Q: What can be said about this pair?
Target, the N-terminal domain-containing protein related to type I restriction enzyme R proteins, from bacteria: MSEELLQRNLLESPGKIGIWDFYNIGATSVKTLKEYGIIRNVDYGEVEKKKIDGLIVQRKKVIAVIEYKKPSEFRTLSQQEKAIKQEIQVAKKLDSKIIIAT
Starting minibinder: GPPVPFKIIDLDAPSSTTPETIRKGGLVTYIQDATMRATPEELDSQLLLMIFMTRQRTDGTITVTSEPLTKEPDAKGKYRYRIRLEVTEPDQ

The predicted pose of the binder on its target:
Amino acid sequence: MSEELLQRNLLESPGKIGIWDFYNIGATSVKTLKEYGIIRNVDYGEVEKKKIDGLIVQRKKVIAVIEYKKPSEFRTLSQQEKAIKQEIQVAKKLDSKIIIAT
Amino acid sequence: GPPVPFKIIDLDAPSSTTPETIRKGGLVTYIQDATMRATPEELDSQLLLMIFMTRQRTDGTITVTSEPLTKEPDAKGKYRYRIRLEVTEPDQ
């Protein structure tokens, strides 16, 4: 099965973590998430082109956006602050938490 | 370097946690504490998420516990909880 078909399958049938849907989907744009009806159908402005690595959702409410980092890129406080800043724009627009995972 | 397997950032309620490391009997245990406001169902989901994310980083023993800090829910049905994540590995 191609990676594109695997991604489509995950977008249509996410994993579950308790009451939350977990989309562990790899670099996927906010626009694509909107098109699949995973998040609310509203104008997200410039963040629609931004890509995220994963998403935790409950009934279209975004609980968290997930970004994966290599351990070497998330060791120091400075690296951690940089990673957070990179995701802040998306998280604010989606009204979600940020998870940086290594 | 220190094990920071993930960091959860809540833009509305940031919390600060200092991990603790205990070395005993040839084992090392990493401990992280946090608090959150949640319904019981949200708490269960949070604990499962912590296990899932942590398992990706370690083959060691993962222990997740929680303790209510309030007796009554707020207007949204949420309690305050203390959450603890423990990871125990062989001490190299």
């Amino acid at each position: 099965m191609s990676e594109e078909l695997l991604q489509r399958n995950l977008l249509e049938s996410p994993g579950k973590i308790g009451i939350w849907d977990f989309y562990n989907i790899g670099a996927t744009s906010v626009k694509t998430l909107k098109e699949y009806g995973i998040i609310r159908n509203v104008d997200y402005g410039e963040v629609e082109k931004k890509k995220i690595d994963g998403l935790i959702v409950q009934r279209k409410k975004v609980i968290a956006v997930i970004e994966y980092k290599k351990p070497s890129e998330f060791r120091t406080l400075s690296q951690q602050e940089k990673a957070i800043k990179q995701e802040i724009q998306v998280a604010k627009k989606l009204d979600s938490k940020i998870i940086i995972a290594t | 370097g220190p094990p920071v397997p993930f960091k959860i950032i809540d833009l509305d309620a940031p919390s600060s946690t200092t991990p603790e490391t205990i070395r005993k009997g040839g084992l090392v245990t990493y401990i992280q504490d946090a608090t959150m406001r949640a319904t019981p169902e949200e708490l269960d989901s949070q604990l499962l998420l912590m296990i899932f994310m942590t398992r990706q980083r370690t083959d060691g023993t993962i222990t997740v516990t929680s303790e209510p800090l309030t007796k009554e829910p707020d207007a949204k049905g949420k309690y305050r909880y203390r959450i603890r994540l423990e990871v125990t590995e062989p001490d190299q």

A: The target's site is largely hydrophobic. The binder's first strand runs along target residues Ile98 to Thr102, near the helix bearing Gln80 and Ile84, while the binder's helix covers target Ile17, Trp20, Phe22 and Ile56. All structures and binding effects here are computed, not measured.

Q: The first trial changes binder Leu49 to Phe. What happens?

A: Leu49 rests against target Ile17 and Ile56. With Phe, the modelled interaction gets much weaker, and no reliable pose emerges. The rigid ring is probably too bulky for this spot.

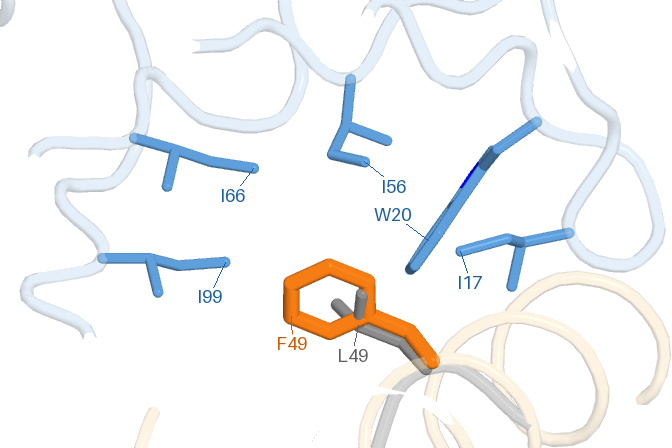
Leu49 to Phe, overlaid on the earlier pose near target Ile17, Trp20 and Ile56, with the old side chain gray, the new one orange and target residues blue. The close-ups each come from a single predicted structure, whose polar contacts are dashed; only those that persist from model to model count as bonds in the text.

Q: What about binder Met53 to Leu?

A: Met53 touches target Ile99. The modelled interaction gets stronger, making this the best design so far. Leu53 meets target Ile100 instead, and binder Lys7 gains a backbone hydrogen bond with target Ala101. The shorter, branched side chain may let the strands settle together.

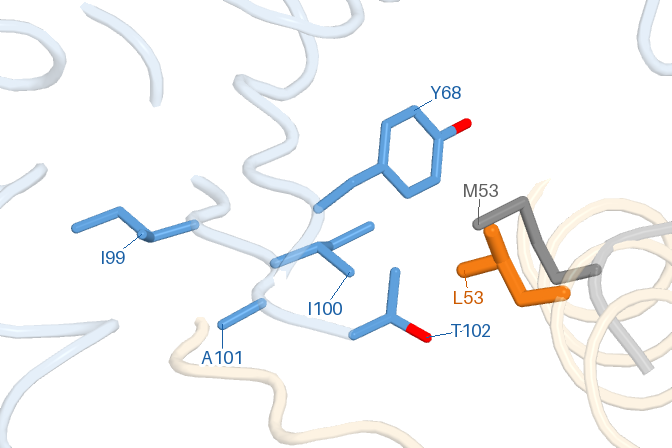
Met53 to Leu, beside target Ile99 and Ile100.

Q: And binder Ile8 to Pro with Ile9 to Tyr?

A: Ile8 lies against target Ile100, while Ile9 touches target Ile84 and bonds backbone to backbone with Ile99. The modelled interaction becomes far weaker, with no dependable pose. Proline, lacking a backbone NH, could disturb strand pairing, or tyrosine could crowd the site; the trial cannot separate them.

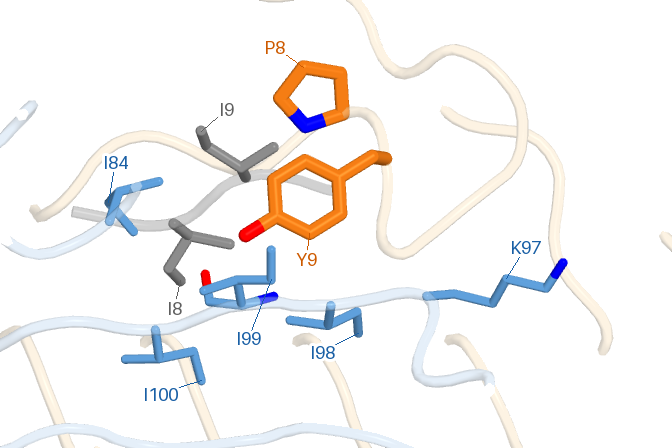
Ile8 to Pro and Ile9 to Tyr, overlaid on the earlier pose near target Ile84 and Ile98 to Ile100.

Q: How do binder Phe52 to Leu and Arg57 to Tyr fare together?

A: Phe52 covers target Ile17 and Phe22, and Arg57 hydrogen-bonds to the backbone of target Lys69 and Thr102. The modelled interaction weakens sharply, and the binder's placement becomes uncertain. Losing the ring, the arginine's hydrogen bonds or both could be responsible.

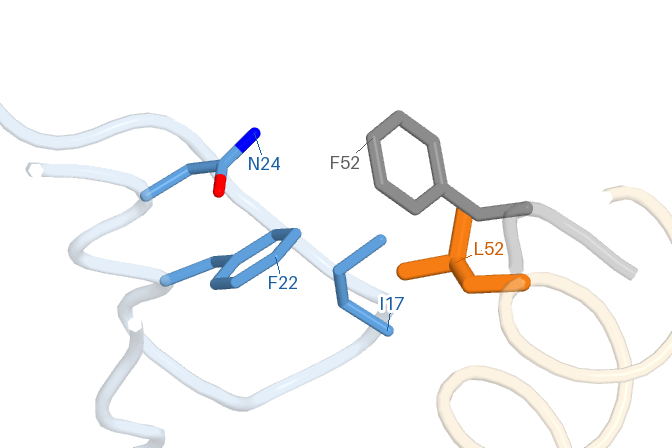
Phe52 to Leu, overlaid on the earlier pose near target Ile17 and Phe22.

Q: What does binder Pro5 to Leu do?

A: Pro5 hydrogen-bonds through its backbone to target Thr102. The modelled interaction gets much weaker, leaving no trustworthy pose. The contacts don't explain this, since leucine can make the same bond.

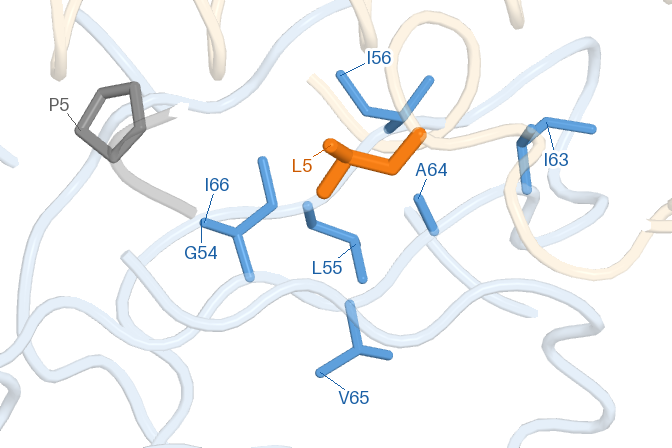
Pro5 to Leu, overlaid on the earlier pose, with target Leu55, Ile56 and Ile66 drawn.

Q: Suppose binder Pro5 to Leu comes with Gln46 to Met?

A: Pro5 has that bond to target Thr102, and Gln46 leans on target Trp20. The modelled interaction gets much stronger, and both changes enter the best design so far. Leu5 keeps the bond, Met46 reaches target Trp20 and Ile98, and binder Asp12 forms a salt bridge with target Lys97. Since Leu5 alone fares badly, Met46 makes the difference here, probably because a flexible nonpolar chain suits this greasy patch better than an amide.

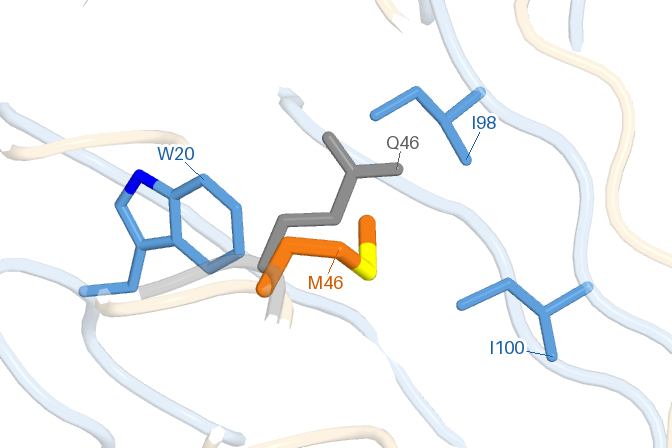
Gln46 to Met, beside target Trp20, Ile98 and Ile100.

Q: What follows from binder Leu53 to Phe?

A: In the best design so far, Leu53 touches target Tyr68. The modelled interaction stays about the same, so Leu remains. Phe53 reaches target Phe22, Ile66, Tyr68 and Ile100, but the pose shifts and binder Lys7 loses its bond to target Ala101. Gains and losses may cancel.

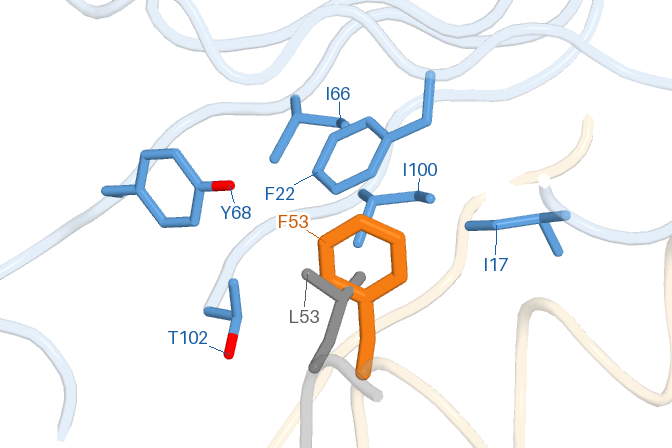
Leu53 to Phe, among target Phe22, Ile66, Tyr68 and Ile100.

Q: What of binder Lys7 to Tyr, Ile9 to Pro, Ala34 to Leu and Asp44 to Glu, all at once?

A: Lys7 and Ile9 both touch target Ile84, and their backbones pair with target Ala101 and Ile99, respectively. Ala34 and Asp44 have no lasting target contact. The modelled interaction strengthens, and all four changes carry forward.

The strand slides: Tyr7 now pairs with target Ile99 and lies against it and Ile84, while Pro9 only grazes target Lys97. Binder Gly1 and Pro2 gain hydrogen bonds to target Arg75 and Gln80, while Leu34 and Glu44 stay off the interface. The new alignment plausibly helps, but no single change can be credited.

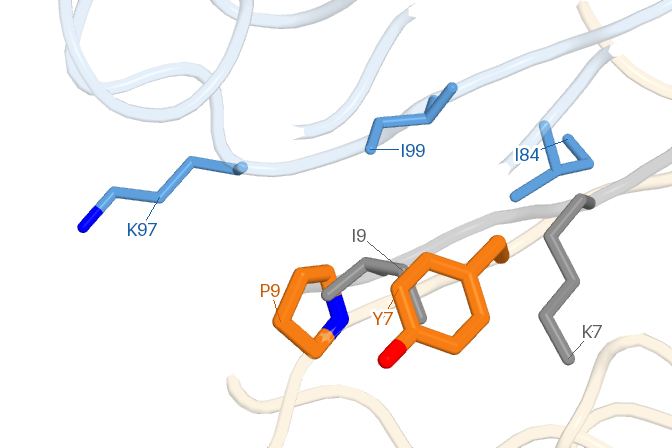
Lys7 to Tyr and Ile9 to Pro near target Ile84, Lys97 and Ile99, with the old binder overlaid on the new pose.

Q: Does binder Ile51 to Thr matter?

A: Ile51 makes no regular contact with the target. The modelled interaction is essentially unchanged, and Ile stays. Thr51 makes none either, which likely explains the indifference.

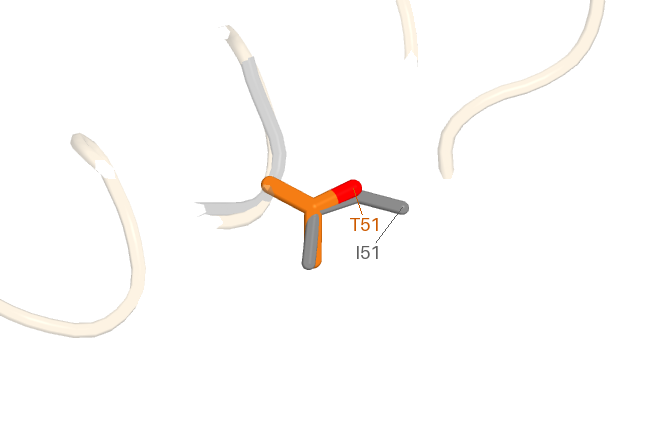
Ile51 to Thr, with no target residue close enough to draw.

Q: How about binder Leu5 to Pro with Leu43 to Val?

A: Leu5 now sits against target Gln80 and Ile84 and pairs with the backbone of Ala101; Leu43 is off the interface. The modelled interaction gets weaker. Pro5 only brushes the target, the pose moves, and the bonds to target Arg75 and Gln80 disappear. Val43 stays out of contact. Proline's missing NH and smaller reach probably suit this alignment poorly, though the change is not isolated.

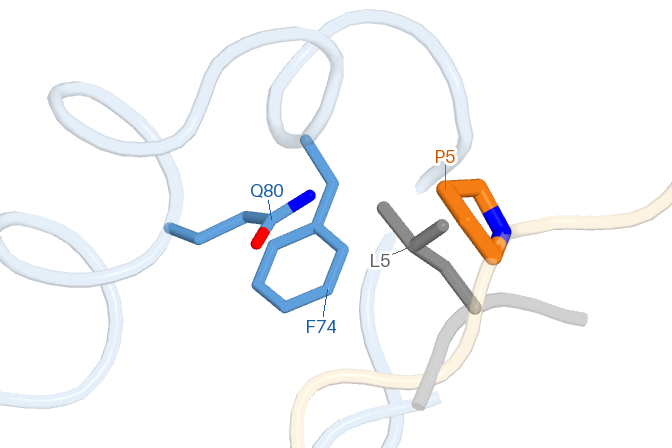
Leu5 to Pro near target Phe74 and Gln80, with the old binder overlaid on the new pose.

Q: And binder Glu72 to Thr?

A: Glu72 is in a loop with no persistent target contact. The modelled interaction holds level, so Glu is retained. Thr72 likewise seems too remote to matter.

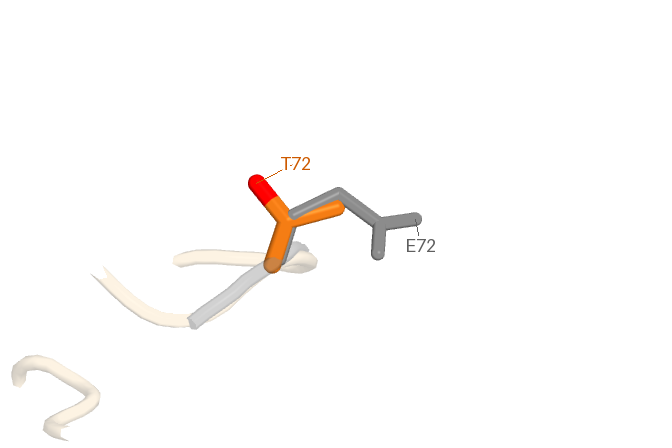
Glu72 to Thr, with no target residue near enough to show.

Q: What comes of binder Leu11 to Lys with Phe52 to His?

A: Leu11 has no stable target contact in this pose, and Phe52 touches target Phe22. There is no real change in the modelled interaction, and neither change is kept. Lys11 stays clear, while His52 meets target Ile17 and Phe22, so one flat ring apparently substitutes for another.

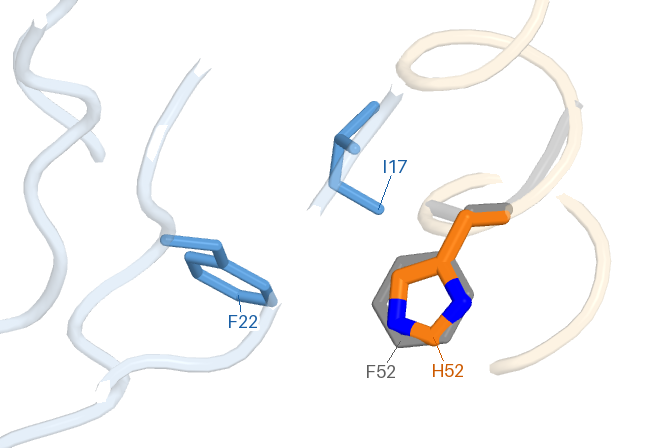
Phe52 to His, beside target Ile17 and Phe22.

Q: What if binder Gly1 goes to Asn, Pro3 to Thr, Leu5 to Phe and Tyr7 to Val?

A: The backbones of these residues bond to target Arg75, Thr102, Ala101 and Ile99, respectively, and Leu5 and Tyr7 both cover target Ile84. A weaker modelled interaction results. The pose shifts and those bonds vanish: Asn1 touches target Pro71, while Thr3, Phe5 and Val7 merely skim the target. Loosened strand pairing is the likely cause, with no one change singled out.

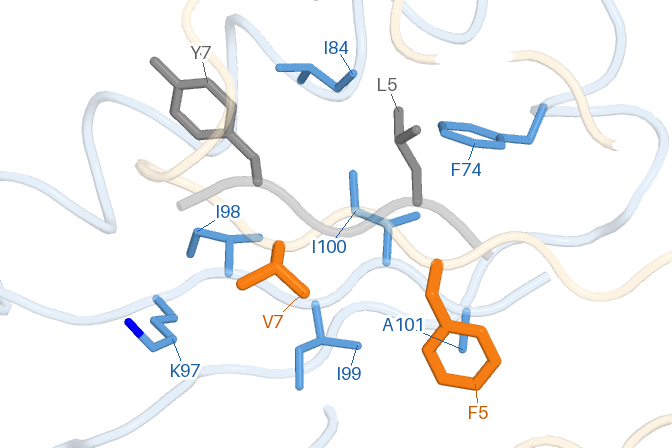
Leu5 to Phe and Tyr7 to Val, near target Ile84 and Lys97 to Ala101.

Q: What does binder Leu11 to Lys do alone?

A: Leu11 sits outside the interface. The modelled interaction remains much as it was, and Leu stays. Lys11 finds no steady partner, so its charge presumably goes unfelt.

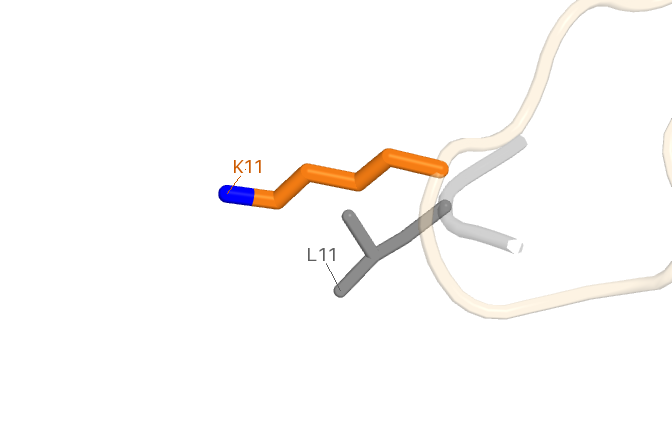
Leu11 to Lys, with no target residue within drawing range.

Q: And binder Val4 to Asp with Thr18 to Tyr?

A: Val4 rests on target Thr102, and Thr18 scarcely reaches target Glu81. The modelled interaction gets far weaker. Asp4 hydrogen-bonds to target Thr102 and Tyr18 meets target Leu77 and Gln80, but binder Gly1 and Pro2 lose their hold on target Arg75 and Gln80. The tyrosine may displace the binder's tip, or the aspartate's charge may be costly to bury.

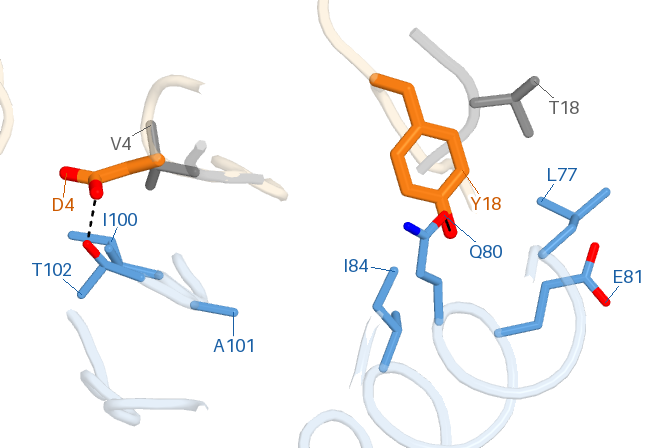
Val4 to Asp and Thr18 to Tyr, near target Leu77, Gln80 and Thr102.

Q: How does binder Phe52 to His fare by itself?

A: Phe52 lies against target Phe22. The modelled interaction is about equal, so Phe is kept. His52 touches target Ile17 and Phe22, suggesting that a more polar ring is tolerated here.

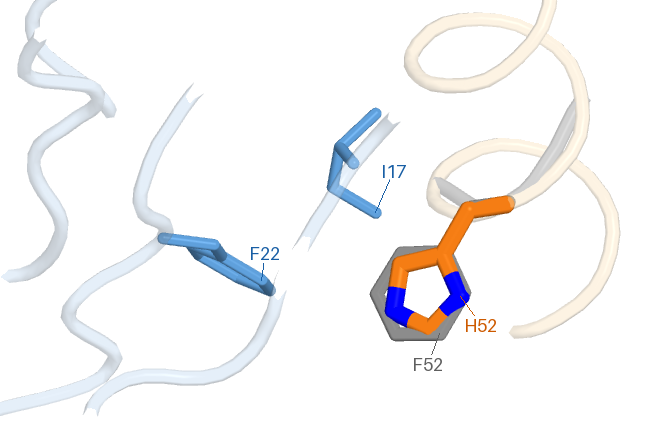
Phe52 to His alone, next to target Ile17 and Phe22.

Q: Which design comes out best overall?

A: The one carrying Leu5, Tyr7, Pro9, Leu34, Glu44, Met46 and Leu53. Its modelled interaction is much stronger than the starting design's, with a confidently predicted interface.
Final binder: GPPVLFYIPDLDAPSSTTPETIRKGGLVTYIQDLTMRATPEELESMLLLMIFLTRQRTDGTITVTSEPLTKEPDAKGKYRYRIRLEVTEPDQ

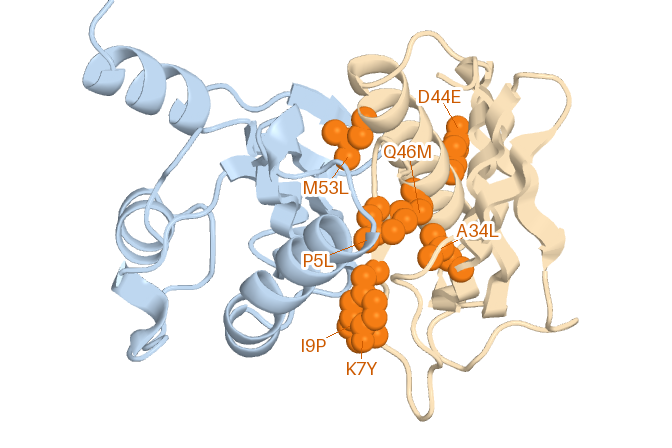
The final complex, with the target pale blue, the binder pale orange and the changed side chains as orange spheres.

Q: What does this target want from a binder?

A: The predictions favor a strand paired with the backbone of target Ile99 and Ala101, with sizeable hydrophobic side chains, binder Leu5 and Tyr7, covering target Ile84. They also favor a binder tip that hydrogen-bonds to target Arg75 and Gln80.

On the binder's helix, they favor Met46 against target Trp20 and Ile98, Leu49 against Ile17 and Ile56, Phe or His at 52 against Phe22, and Leu or Phe at 53 near Ile100. Binder Ser45 and Arg57 add hydrogen bonds to target Ile19 and Thr102.

They disfavor Phe at binder position 49, and Leu5 without Met46. They also disfavor the combined changes that loosen the strand or tip, and the one replacing both Phe52 and Arg57. Changes at binder positions 11, 51 and 72, away from the final interface, bring no predicted gain.